The starting design is a 125-residue nanobody set against an RpiR-family transcriptional regulator from Enterobacteriaceae. Every structure and outcome described here reflects a computed view of the interface, not a laboratory measurement.

Target sequence: MNGLLRIRQRYQGLAQSDKKLADYLLLQPDTARHLSSQQLANEAGVSQSSVVKFAQKLGYKGFPALKLALSEALASQPESPSVPIHNQIRGDDPLRLVGEKTD

Starting design: EVQLVESGGGLVQPGGSLTLSCAASGFNVEDFSNAWYRQAPGKKRELVAGIGINGSTIYMDSVKGRFTISRDNAKNSVYLQMNSLRAEDTAVYYCATDIYRLNPFTGRPPNIDLWGQGTLVTVSS

In silico complex, binder last:
């Protein structure tokens, strides 16, 4: 399972501290995969134990396994920040990417 | 139809302020992560500021203390207040939302963000 998709699928059931971590990971997954559990805890405003427990609640043995899953998720997708998806909306799918590449 | 439309860009003097707006349609901005990115000529697109589903905010270092991201659920919009603007802030600014990350069964690449068309900010005397 894609690590970012797993976080998003479980988002609604997360406790408040877990939602802080999820918000950070969904916004900055590339940065997060280079952080220690202590650094991520500091950045998200939670305890280091909360980071470890968060990874375990997602089904990973610990934060290193979650970081591996984030790296795999990023490798399996187009890199939106550096190579944006420039396609316009396909007209019949409300969840399709909206983007403008002509300029 | 699912759409993001940026507005509020323009020409401003160094030290000036601008507010960028990102109006969403077809979904509620509060249900997703929202971000502002920018791309200057010849440079990679970079994350400027983000606001998570639970309201957590992030900022790139060079804009901390100068820019503020916010969300107005009643107007279904995301804003970027930019103060103390500098020449290096000149770029096309894009609004993005992670709506496609909610479709684990579609067979599409995960983490495809929804993007707006961009709005140009020029900081020049």
């Amino acid at each position: 399972m894609n690590g970012l998709l797993r976080i998003r699928q479980r988002y609604q059931g997360l406790a408040q501290s877990d939602k802080k971590l999820a918000d950070y990971l969904l916004l900055q997954p590339d940065t997060a995969r280079h952080l220690s559990s202590q650094q991520l805890a500091n950045e998200a405003g939670v305890s280091q134990s909360s980071v470890v427990k968060f990874a375990q609640k997602l089904g990973y043995k610990g934060f290193p396994a979650l970081k591996l899953a984030l790296s795999e998720a990023l490798a399996s997708q187009p890199e939106s920040p550096s190579v944006p998806i420039h396609n316009q909306i396909r007209g019949d799918d409300p969840l399709r990417l909206v983007g403008e590449k002509t300029d | 139809e699912v759409q993001l439309v940026e507005s509020g860009g323009g020409l401003v003097q160094p030290g000036g302020s601008l507010t960028l707006s990102c109006a969403a349609s077809g979904f509620n901005v509060e249900d997703f992560s929202n971000a502002w990115y920018r791309q200057a000529p010849g440079k990679k697109r970079e994350l400027v500021a983000g606001i998570g589903i639970n309201g957590s905010t992030i900022y790139m270092d060079s804009v901390k203390g100068r820019f503020t991201i916010s969300r107005d659920n009643a107007k279904n919009s995301v804003y970027l207040q930019m103060n103390s603007l500098r020449a290096e802030d000149t770029a096309v600014y894009y609004c993005a939302t992670d709506i496609y990350r909610l479709n684990p069964f579609t067979g599409r690449p995960p983490n495809i963000d929804l993007w707006g068309q961009g709005t140009l900010v020029t900081v020049s005397s």

Numbering runs sequentially along each chain. The binder's CDR2 loop hydrogen bonds to target Tyr11 and Asp23 and rests against Tyr24, Leu27 and Gln28. CDR1 meets target Arg8 and Leu27, while CDR3 reaches target residues including Leu5, Leu26 and Gln77. Each variant is compared with the parent sequence, meaning the best design so far. Substituted residues always belong to the binder, and the partners they touch to the target.

The first variant has tryptophan in place of Asp31 and tyrosines in place of Ser33 and Pro109. Asp31 makes a backbone hydrogen bond with target Arg8, Ser33 rests on Leu27, and Pro109 has no steady partner. The modeled complex suggests that these substitutions greatly loosen binding. No reliable pose emerges, perhaps because the added aromatic rings crowd the interface.

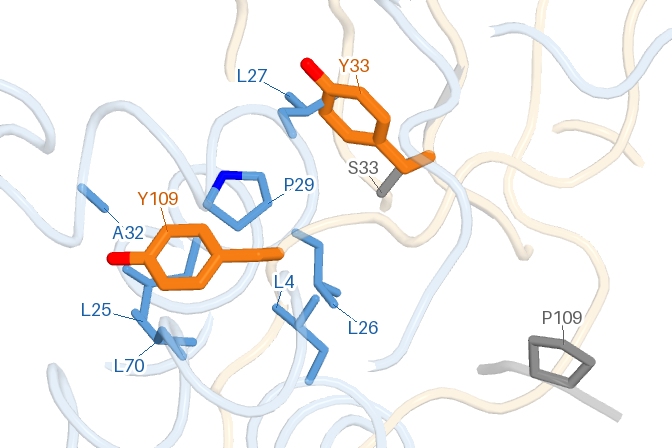
Tyrosines in place of Ser33 and Pro109 are overlaid on the parent pose near target Leu4, Leu26 and Leu27, with old side chains gray, new ones orange and target residues blue. Only one of the repeated predictions is pictured each time, with dashes for its possible hydrogen bonds; the discussion ignores those that don't recur across predictions.

Next come glutamates in place of Ser56 and Tyr100, with tyrosine in place of Leu102. Ser56 hydrogen bonds to target Asp23, Leu102 lies against Arg8, and Tyr100 has no lasting contact. From what the model says, this set likely diminishes binding sharply. The binder's position becomes uncertain; repulsion between Glu56 and target Asp23 is a plausible cause.

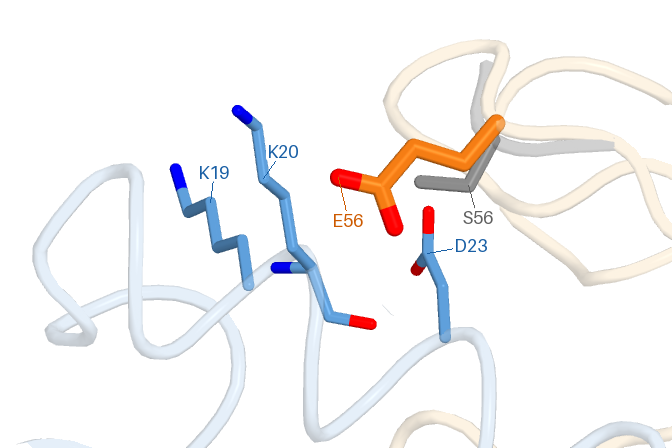
Glutamate in place of Ser56 is overlaid on the parent pose beside target Lys19, Lys20 and Asp23.

Consider isoleucine in place of Gly52 and leucine in place of Ile53. Gly52 grazes target Asp23 and Leu27, while Ile53 contacts Tyr11 and makes a backbone hydrogen bond with Asp23. The pair is predicted to hurt binding badly, leaving no clear pose. Glycine has no side chain, and this site may lack room for one.

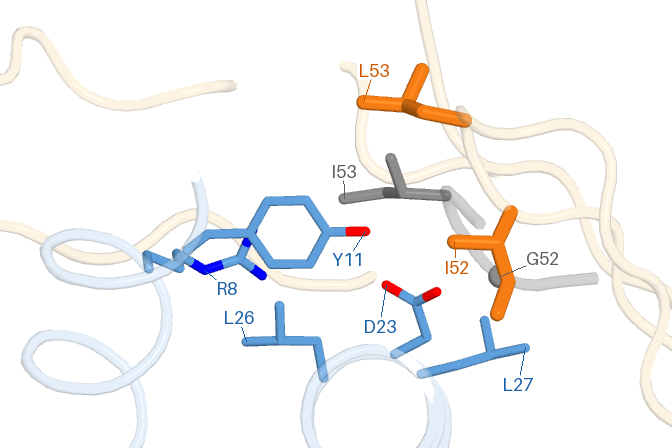
Isoleucine in place of Gly52 and leucine in place of Ile53 appear with target Tyr11, Asp23 and Leu27.

Another variant puts tyrosines in place of Asn34, Ser56 and Leu102, which respectively brush target Leu27, hydrogen bond to Asp23 and lean on Arg8. Our model estimates that binding is much diminished. It cannot place the binder reliably, and one possibility is that tyrosine is too long to reproduce serine's close hydrogen bond.

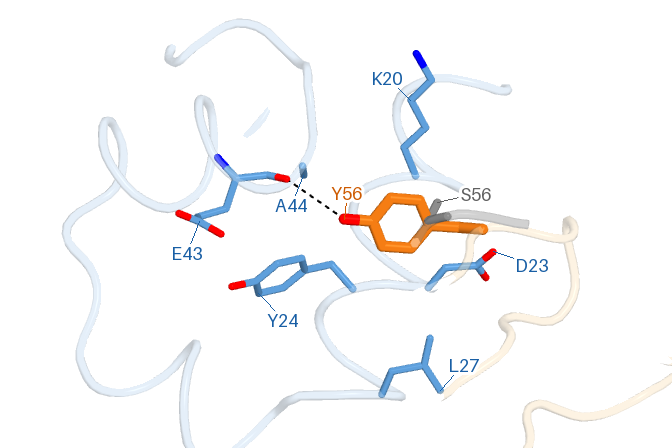
Tyrosine in place of Ser56 is shown with target Asp23, Tyr24 and Leu27.

Now take serine in place of Asn54, valine in place of Pro110 and leucine in place of Asn111. Asn54 touches target Lys19 and makes backbone hydrogen bonds with Tyr11 and Asp23; Pro110 meets Asn2, and Asn111 meets Gln77. The thing to know is that the predicted interaction stays about the same, so the parent sequence stands. In a shifted pose, Ser54 adds a hydrogen bond to target Asp23 and Leu111 finds Leu4. Losses may offset these gains, including binder Ser56's backbone bond to Asp23.

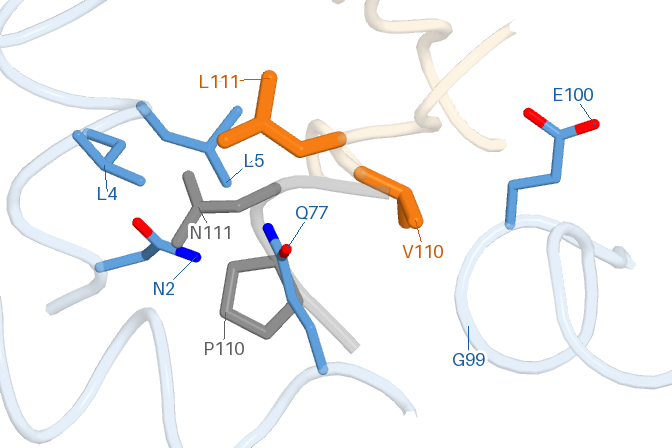
Valine in place of Pro110 and leucine in place of Asn111 appear near target Leu4, Leu5 and Gln77, with the parent overlaid on the new pose.

Leucine in place of Asn111 returns with threonine in place of Asn28 and aspartate in place of Asn103. Of these asparagines, only Asn111 steadily touches the target, at Gln77. The modeled complex suggests essentially unchanged binding, and the set is not kept. Leu111 still meets Gln77. As the pose shifts, binder Asp98 forms a salt bridge with target Arg8 and binder Tyr100 takes over from Leu102 against that arginine, apparently an even trade.

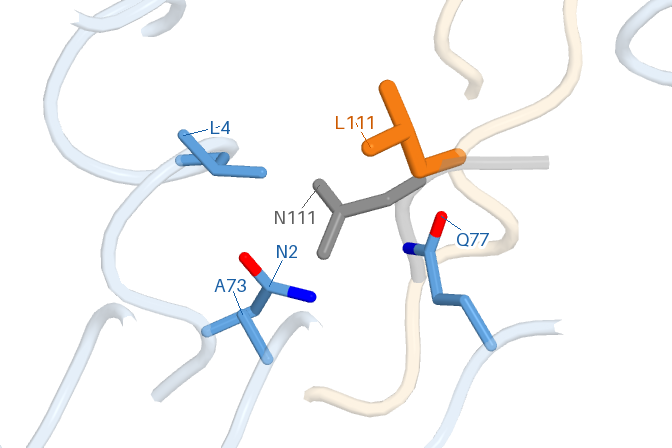
Leucine in place of Asn111 is shown with target Leu4, Ala73 and Gln77.

Isoleucines in place of Arg101 and Leu102 then accompany leucine in place of Asn111. Arg101 hydrogen bonds to the backbone of target Leu26, and the other two contact Arg8 and Gln77. From what the model says, the combination likely diminishes binding. No dependable pose results, possibly because isoleucine's side chain cannot donate arginine's hydrogen bond.

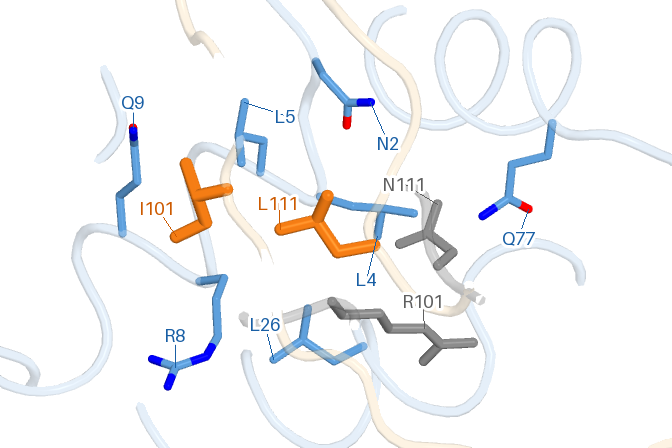
Isoleucine in place of Arg101 and leucine in place of Asn111 appear with target Arg8, Leu26 and Gln77.

Let us turn to glutamate in place of Ile53, serine in place of Tyr100 and asparagine in place of Pro110. Ile53 sits against target Tyr11 and Pro110 against Asn2, while Tyr100 lacks a regular partner. These changes are expected to hurt binding severely. The pose is unresolved, but glutamate would bring a negative charge near target Asp23 while giving up a hydrophobic contact.

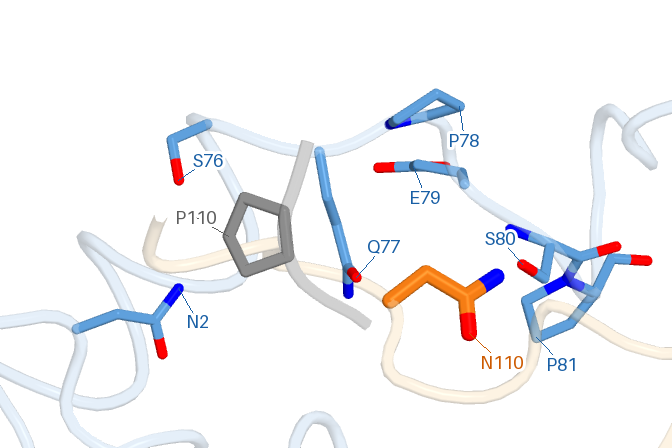
Asparagine in place of Pro110 is overlaid on the parent pose near target Asn2 and Gln77.

Valine in place of Asn54 is paired with leucine in place of Ile112. Asn54 engages target Tyr11, Lys19 and Asp23, and Ile112 touches Leu97. Our model estimates that the pair diminishes binding, and it finds no settled pose. Valine branches close to the backbone and may disfavor the loop shape that supports the hydrogen bonds.

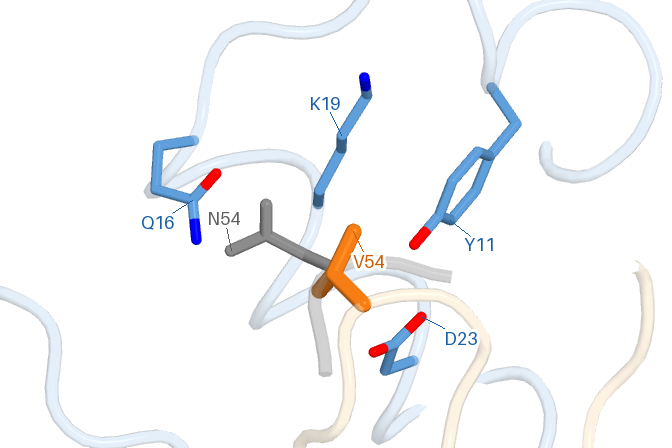
Valine in place of Asn54 is shown with target Tyr11, Lys19 and Asp23.

The next variant carries tyrosine in place of Gly52, which skims target Asp23 and Leu27, and threonine in place of Pro109, which has no steady contact. The point to note is that the predicted interaction is far weaker. The placement is uncertain, though a ring at position 52 could push CDR2 off the target helix.

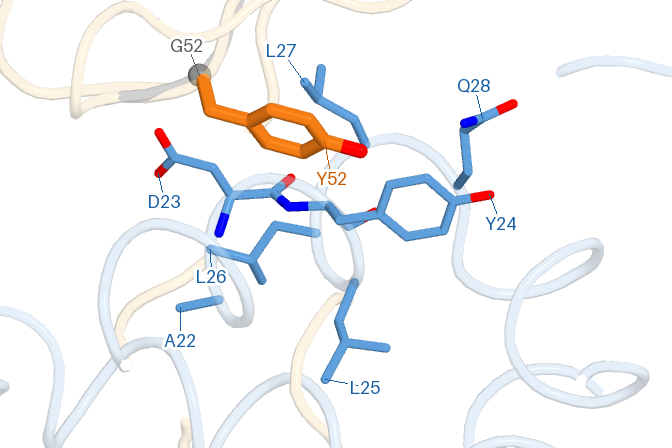
Tyrosine in place of Gly52 is overlaid on the parent pose beside target Asp23 and Leu27.

Methionine in place of Gly50 comes with histidine in place of Ile58. Gly50 lightly touches target Leu27, whereas Ile58 nestles among Tyr24, Leu27 and Gln28. The modeled complex suggests much looser binding, with no trustworthy pose. Methionine may crowd Leu27, and the more polar histidine may suit this largely hydrophobic patch poorly.

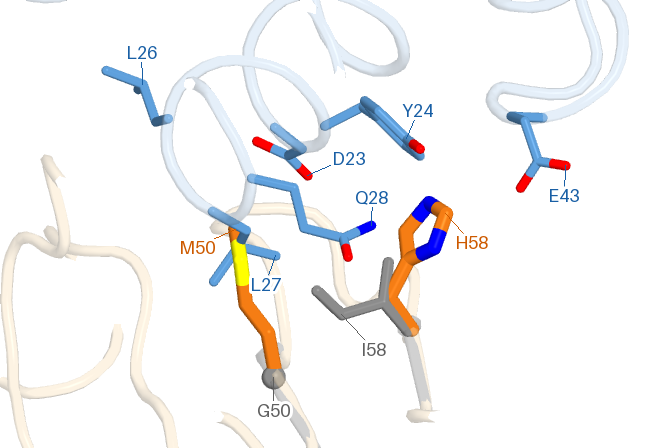
Methionine in place of Gly50 and histidine in place of Ile58 are overlaid on the parent pose near target Tyr24, Leu27 and Gln28.

Within CDR3, glycine goes in place of Asp98, tryptophan in place of Tyr100 and histidine in place of Asn103. Asp98 just reaches target Leu26; the others have no consistent partners. From what the model says, binding likely diminishes. No firm pose emerges, and the parent's sparse contacts here do not explain the loss.

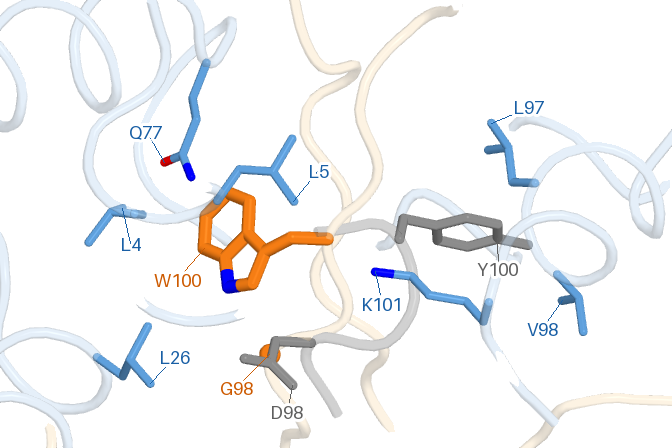
Glycine in place of Asp98 and tryptophan in place of Tyr100 appear with target Leu4, Leu5 and Leu26.

Consider now valine in place of Ser33 and serine in place of Asn54. Ser33 lies on target Leu27, and Asn54 meets Tyr11, Lys19 and Asp23. The pair is predicted to help binding greatly, and this variant becomes the parent sequence. Val33 covers both Leu26 and Leu27 of the target, while Ser54 keeps the backbone bonds and adds a hydrogen bond to Asp23. The pose shifts: binder Asp98 forms a salt bridge with target Arg8, and binder Leu102 and Pro110 reach Leu5 and Leu4, although binder Ser56 loses its backbone bond. Since Ser54 appeared earlier without net gain, a nonpolar valine against two leucines is an attractive explanation, but neither substitution is tested alone.

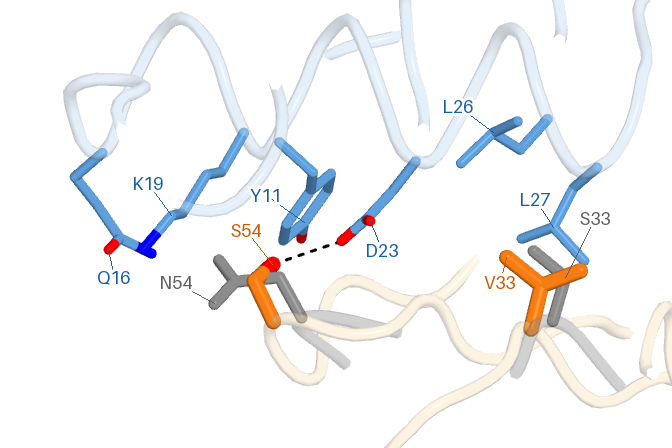
Valine in place of Ser33 and serine in place of Asn54 appear with target Tyr11, Asp23, Leu26 and Leu27.

On this background, leucines go in place of Asp98 and Asn111, and valine in place of Ile112. In the new parent, Asp98 pairs with target Arg8, Ile112 rests on Leu27, and Asn111 has no steady partner. Our model estimates that binding falls steeply. The binder shifts and Leu111 reaches target Gln77, but Leu98 only grazes Leu26 and Leu27, and Val112 loses touch. Losing both the salt bridge and the Leu27 contact probably outweighs the gain.

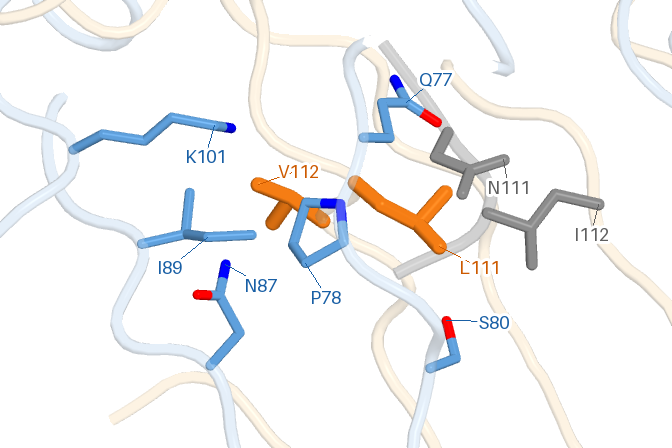
Leucine in place of Asn111 and valine in place of Ile112 appear near target Gln77 and Ile89, with the parent overlaid on the new pose.

Leucines in place of Asp98 and Asn111 are then combined with lysine in place of Ile58, the residue lying against target Tyr24, Leu27 and Gln28. The thing to know about this set is that it greatly weakens the computed interaction. In an altered pose, Lys58 forms a salt bridge with target Glu43 but keeps only Leu27 of its former partners. Leu98 also meets Leu27, and Leu111 engages Leu4 and Gln77. These contacts apparently cannot replace the Arg8 bridge and the fit of isoleucine.

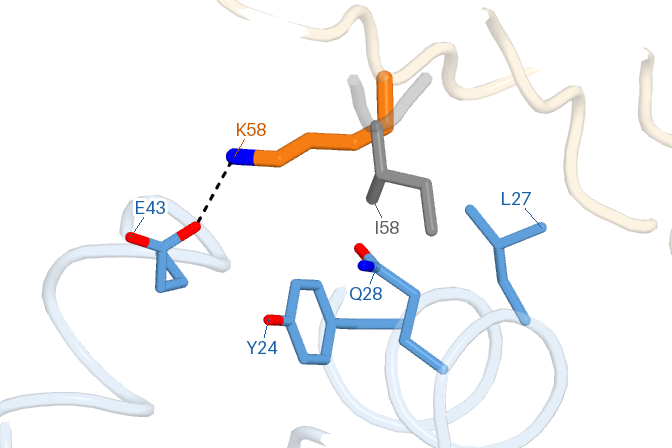
Lysine in place of Ile58 is shown with target Tyr24, Leu27, Gln28 and Glu43.

A further variant has methionine in place of Phe32 and serine in place of Gly52. Both original residues make only glancing contact, Phe32 with target Arg8 and Gly52 with Asp23 and Leu27. The modeled complex suggests that the pair loosens binding drastically, and the pose is left in doubt. Even small serine may be too much for position 52, although losing the phenylalanine could also contribute.

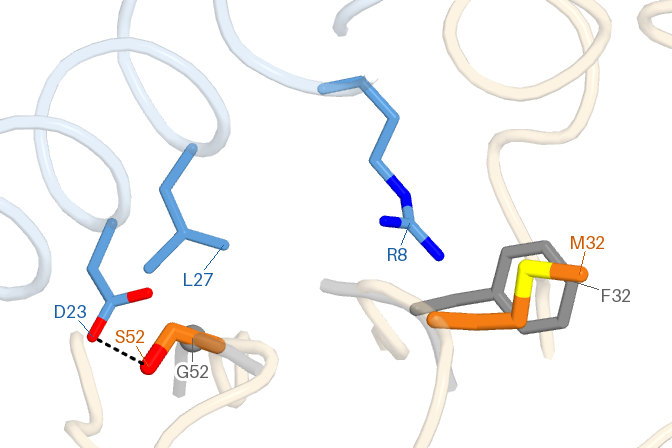
Serine in place of Gly52 and methionine in place of Phe32 appear with target Arg8, Asp23 and Leu27.

Lysine in place of Ile58 is also tried with asparagine in place of Phe32, which brushes target Arg8. From what the model says, this pair likely diminishes binding a great deal. The pose moves, yet Lys58 retains isoleucine's partners and bridges to target Glu43, and Asn32 hydrogen bonds to Arg8. The contacts do not explain the result, though stripping water from polar groups can cost more than their new bonds return.

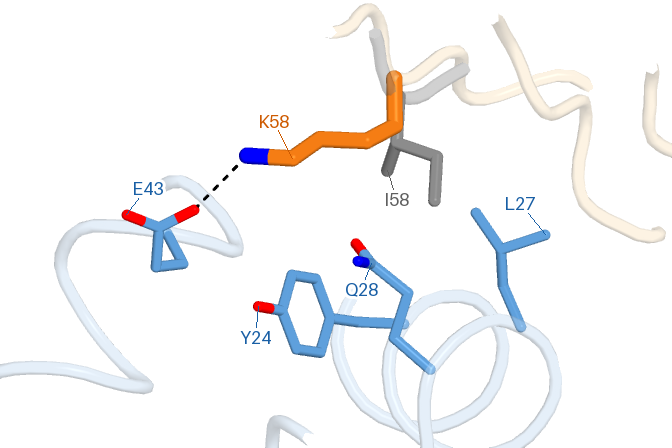
Lysine in place of Ile58 appears beside target Tyr24, Leu27, Gln28 and Glu43.

Let us examine leucine in place of Gly52, lysine in place of Ser54 and tryptophan in place of Arg101. Gly52 skims target Asp23 and Leu27, Ser54 hydrogen bonds with Tyr11 and Asp23, and Arg101 rests on Leu26 and bonds to its backbone. The set is predicted to hurt binding severely. No credible pose remains, perhaps because larger side chains disrupt the close approach of CDR2.

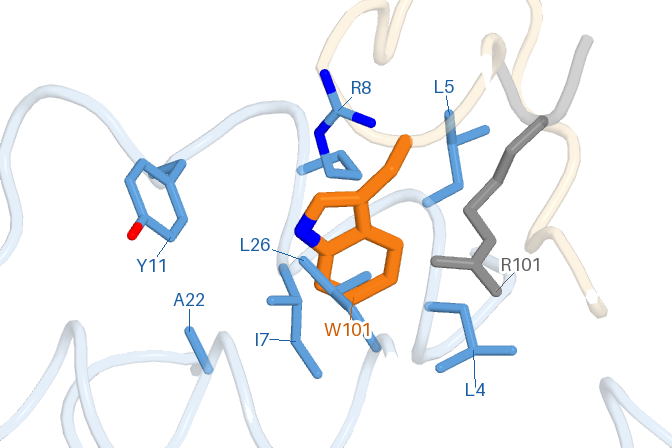
Tryptophan in place of Arg101 is overlaid on the parent pose near target Arg8, Tyr11 and Leu26.

Methionine in place of Asn34 and alanine in place of Ile99 then join leucine in place of Asn111. Asn34 just reaches target Leu27, and the other two have no lasting partners in the parent. Our model estimates that the set boosts binding, and it becomes the parent sequence. In a shifted pose, Leu111 lies against target Leu4 and Gln77, Met34 only grazes Leu27, Ala99 has no steady contact, and binder Leu102 leaves target Leu5. The nonpolar contact with Leu4 may contribute, but earlier variants carrying Leu111 showed no predicted gain, so the background or the companion substitutions probably matter too.

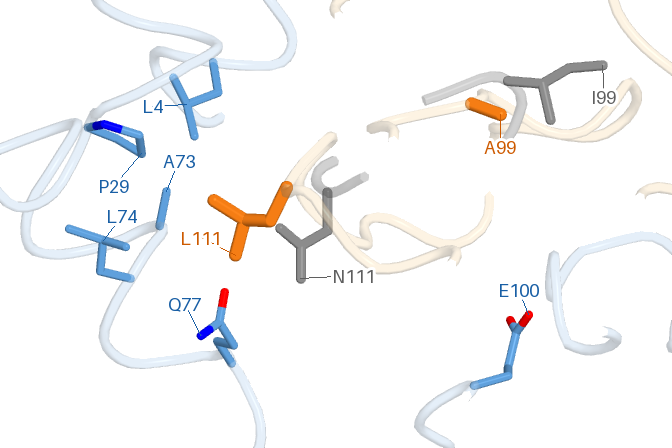
Leucine in place of Asn111 and alanine in place of Ile99 appear with target Leu4, Ala73 and Gln77.

This variant is the best overall, carrying Val33, Met34, Ser54, Ala99 and Leu111. Its interface is modeled with confidence, and it is predicted to bind far better than the starting design.

Final design: EVQLVESGGGLVQPGGSLTLSCAASGFNVEDFVMAWYRQAPGKKRELVAGIGISGSTIYMDSVKGRFTISRDNAKNSVYLQMNSLRAEDTAVYYCATDAYRLNPFTGRPPLIDLWGQGTLVTVSS

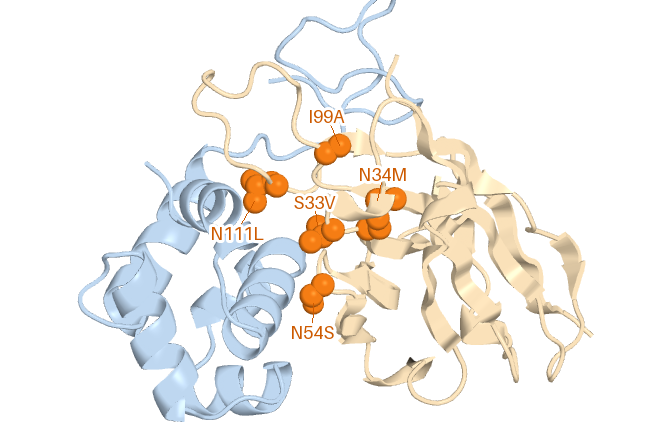
The whole final complex is shown with the target pale blue, the binder pale orange and the side chains that differ from the starting design as orange spheres.

The predictions favor a binder that covers the target's exposed leucines with aliphatic side chains: Val33 on Leu26 and Leu27, Ile58 and Ile112 on Leu27, and Pro110 and Leu111 on Leu4. They also favor partners for the target's nearby charges, with small hydrogen-bonding serines at binder positions 54 and 56 facing Asp23, and an aspartate at 98 paired with Arg8. Binder Phe32 and Ile53 lie against that arginine, and Ile53 also covers target Tyr11.

Because substitutions come in groups, the cautions are inferences. The predictions disfavor adding side chains at binder Gly50 and especially Gly52, placing long or bulky residues at 54 or 56, putting polar or charged residues at 53 or 58, and giving up Asp98.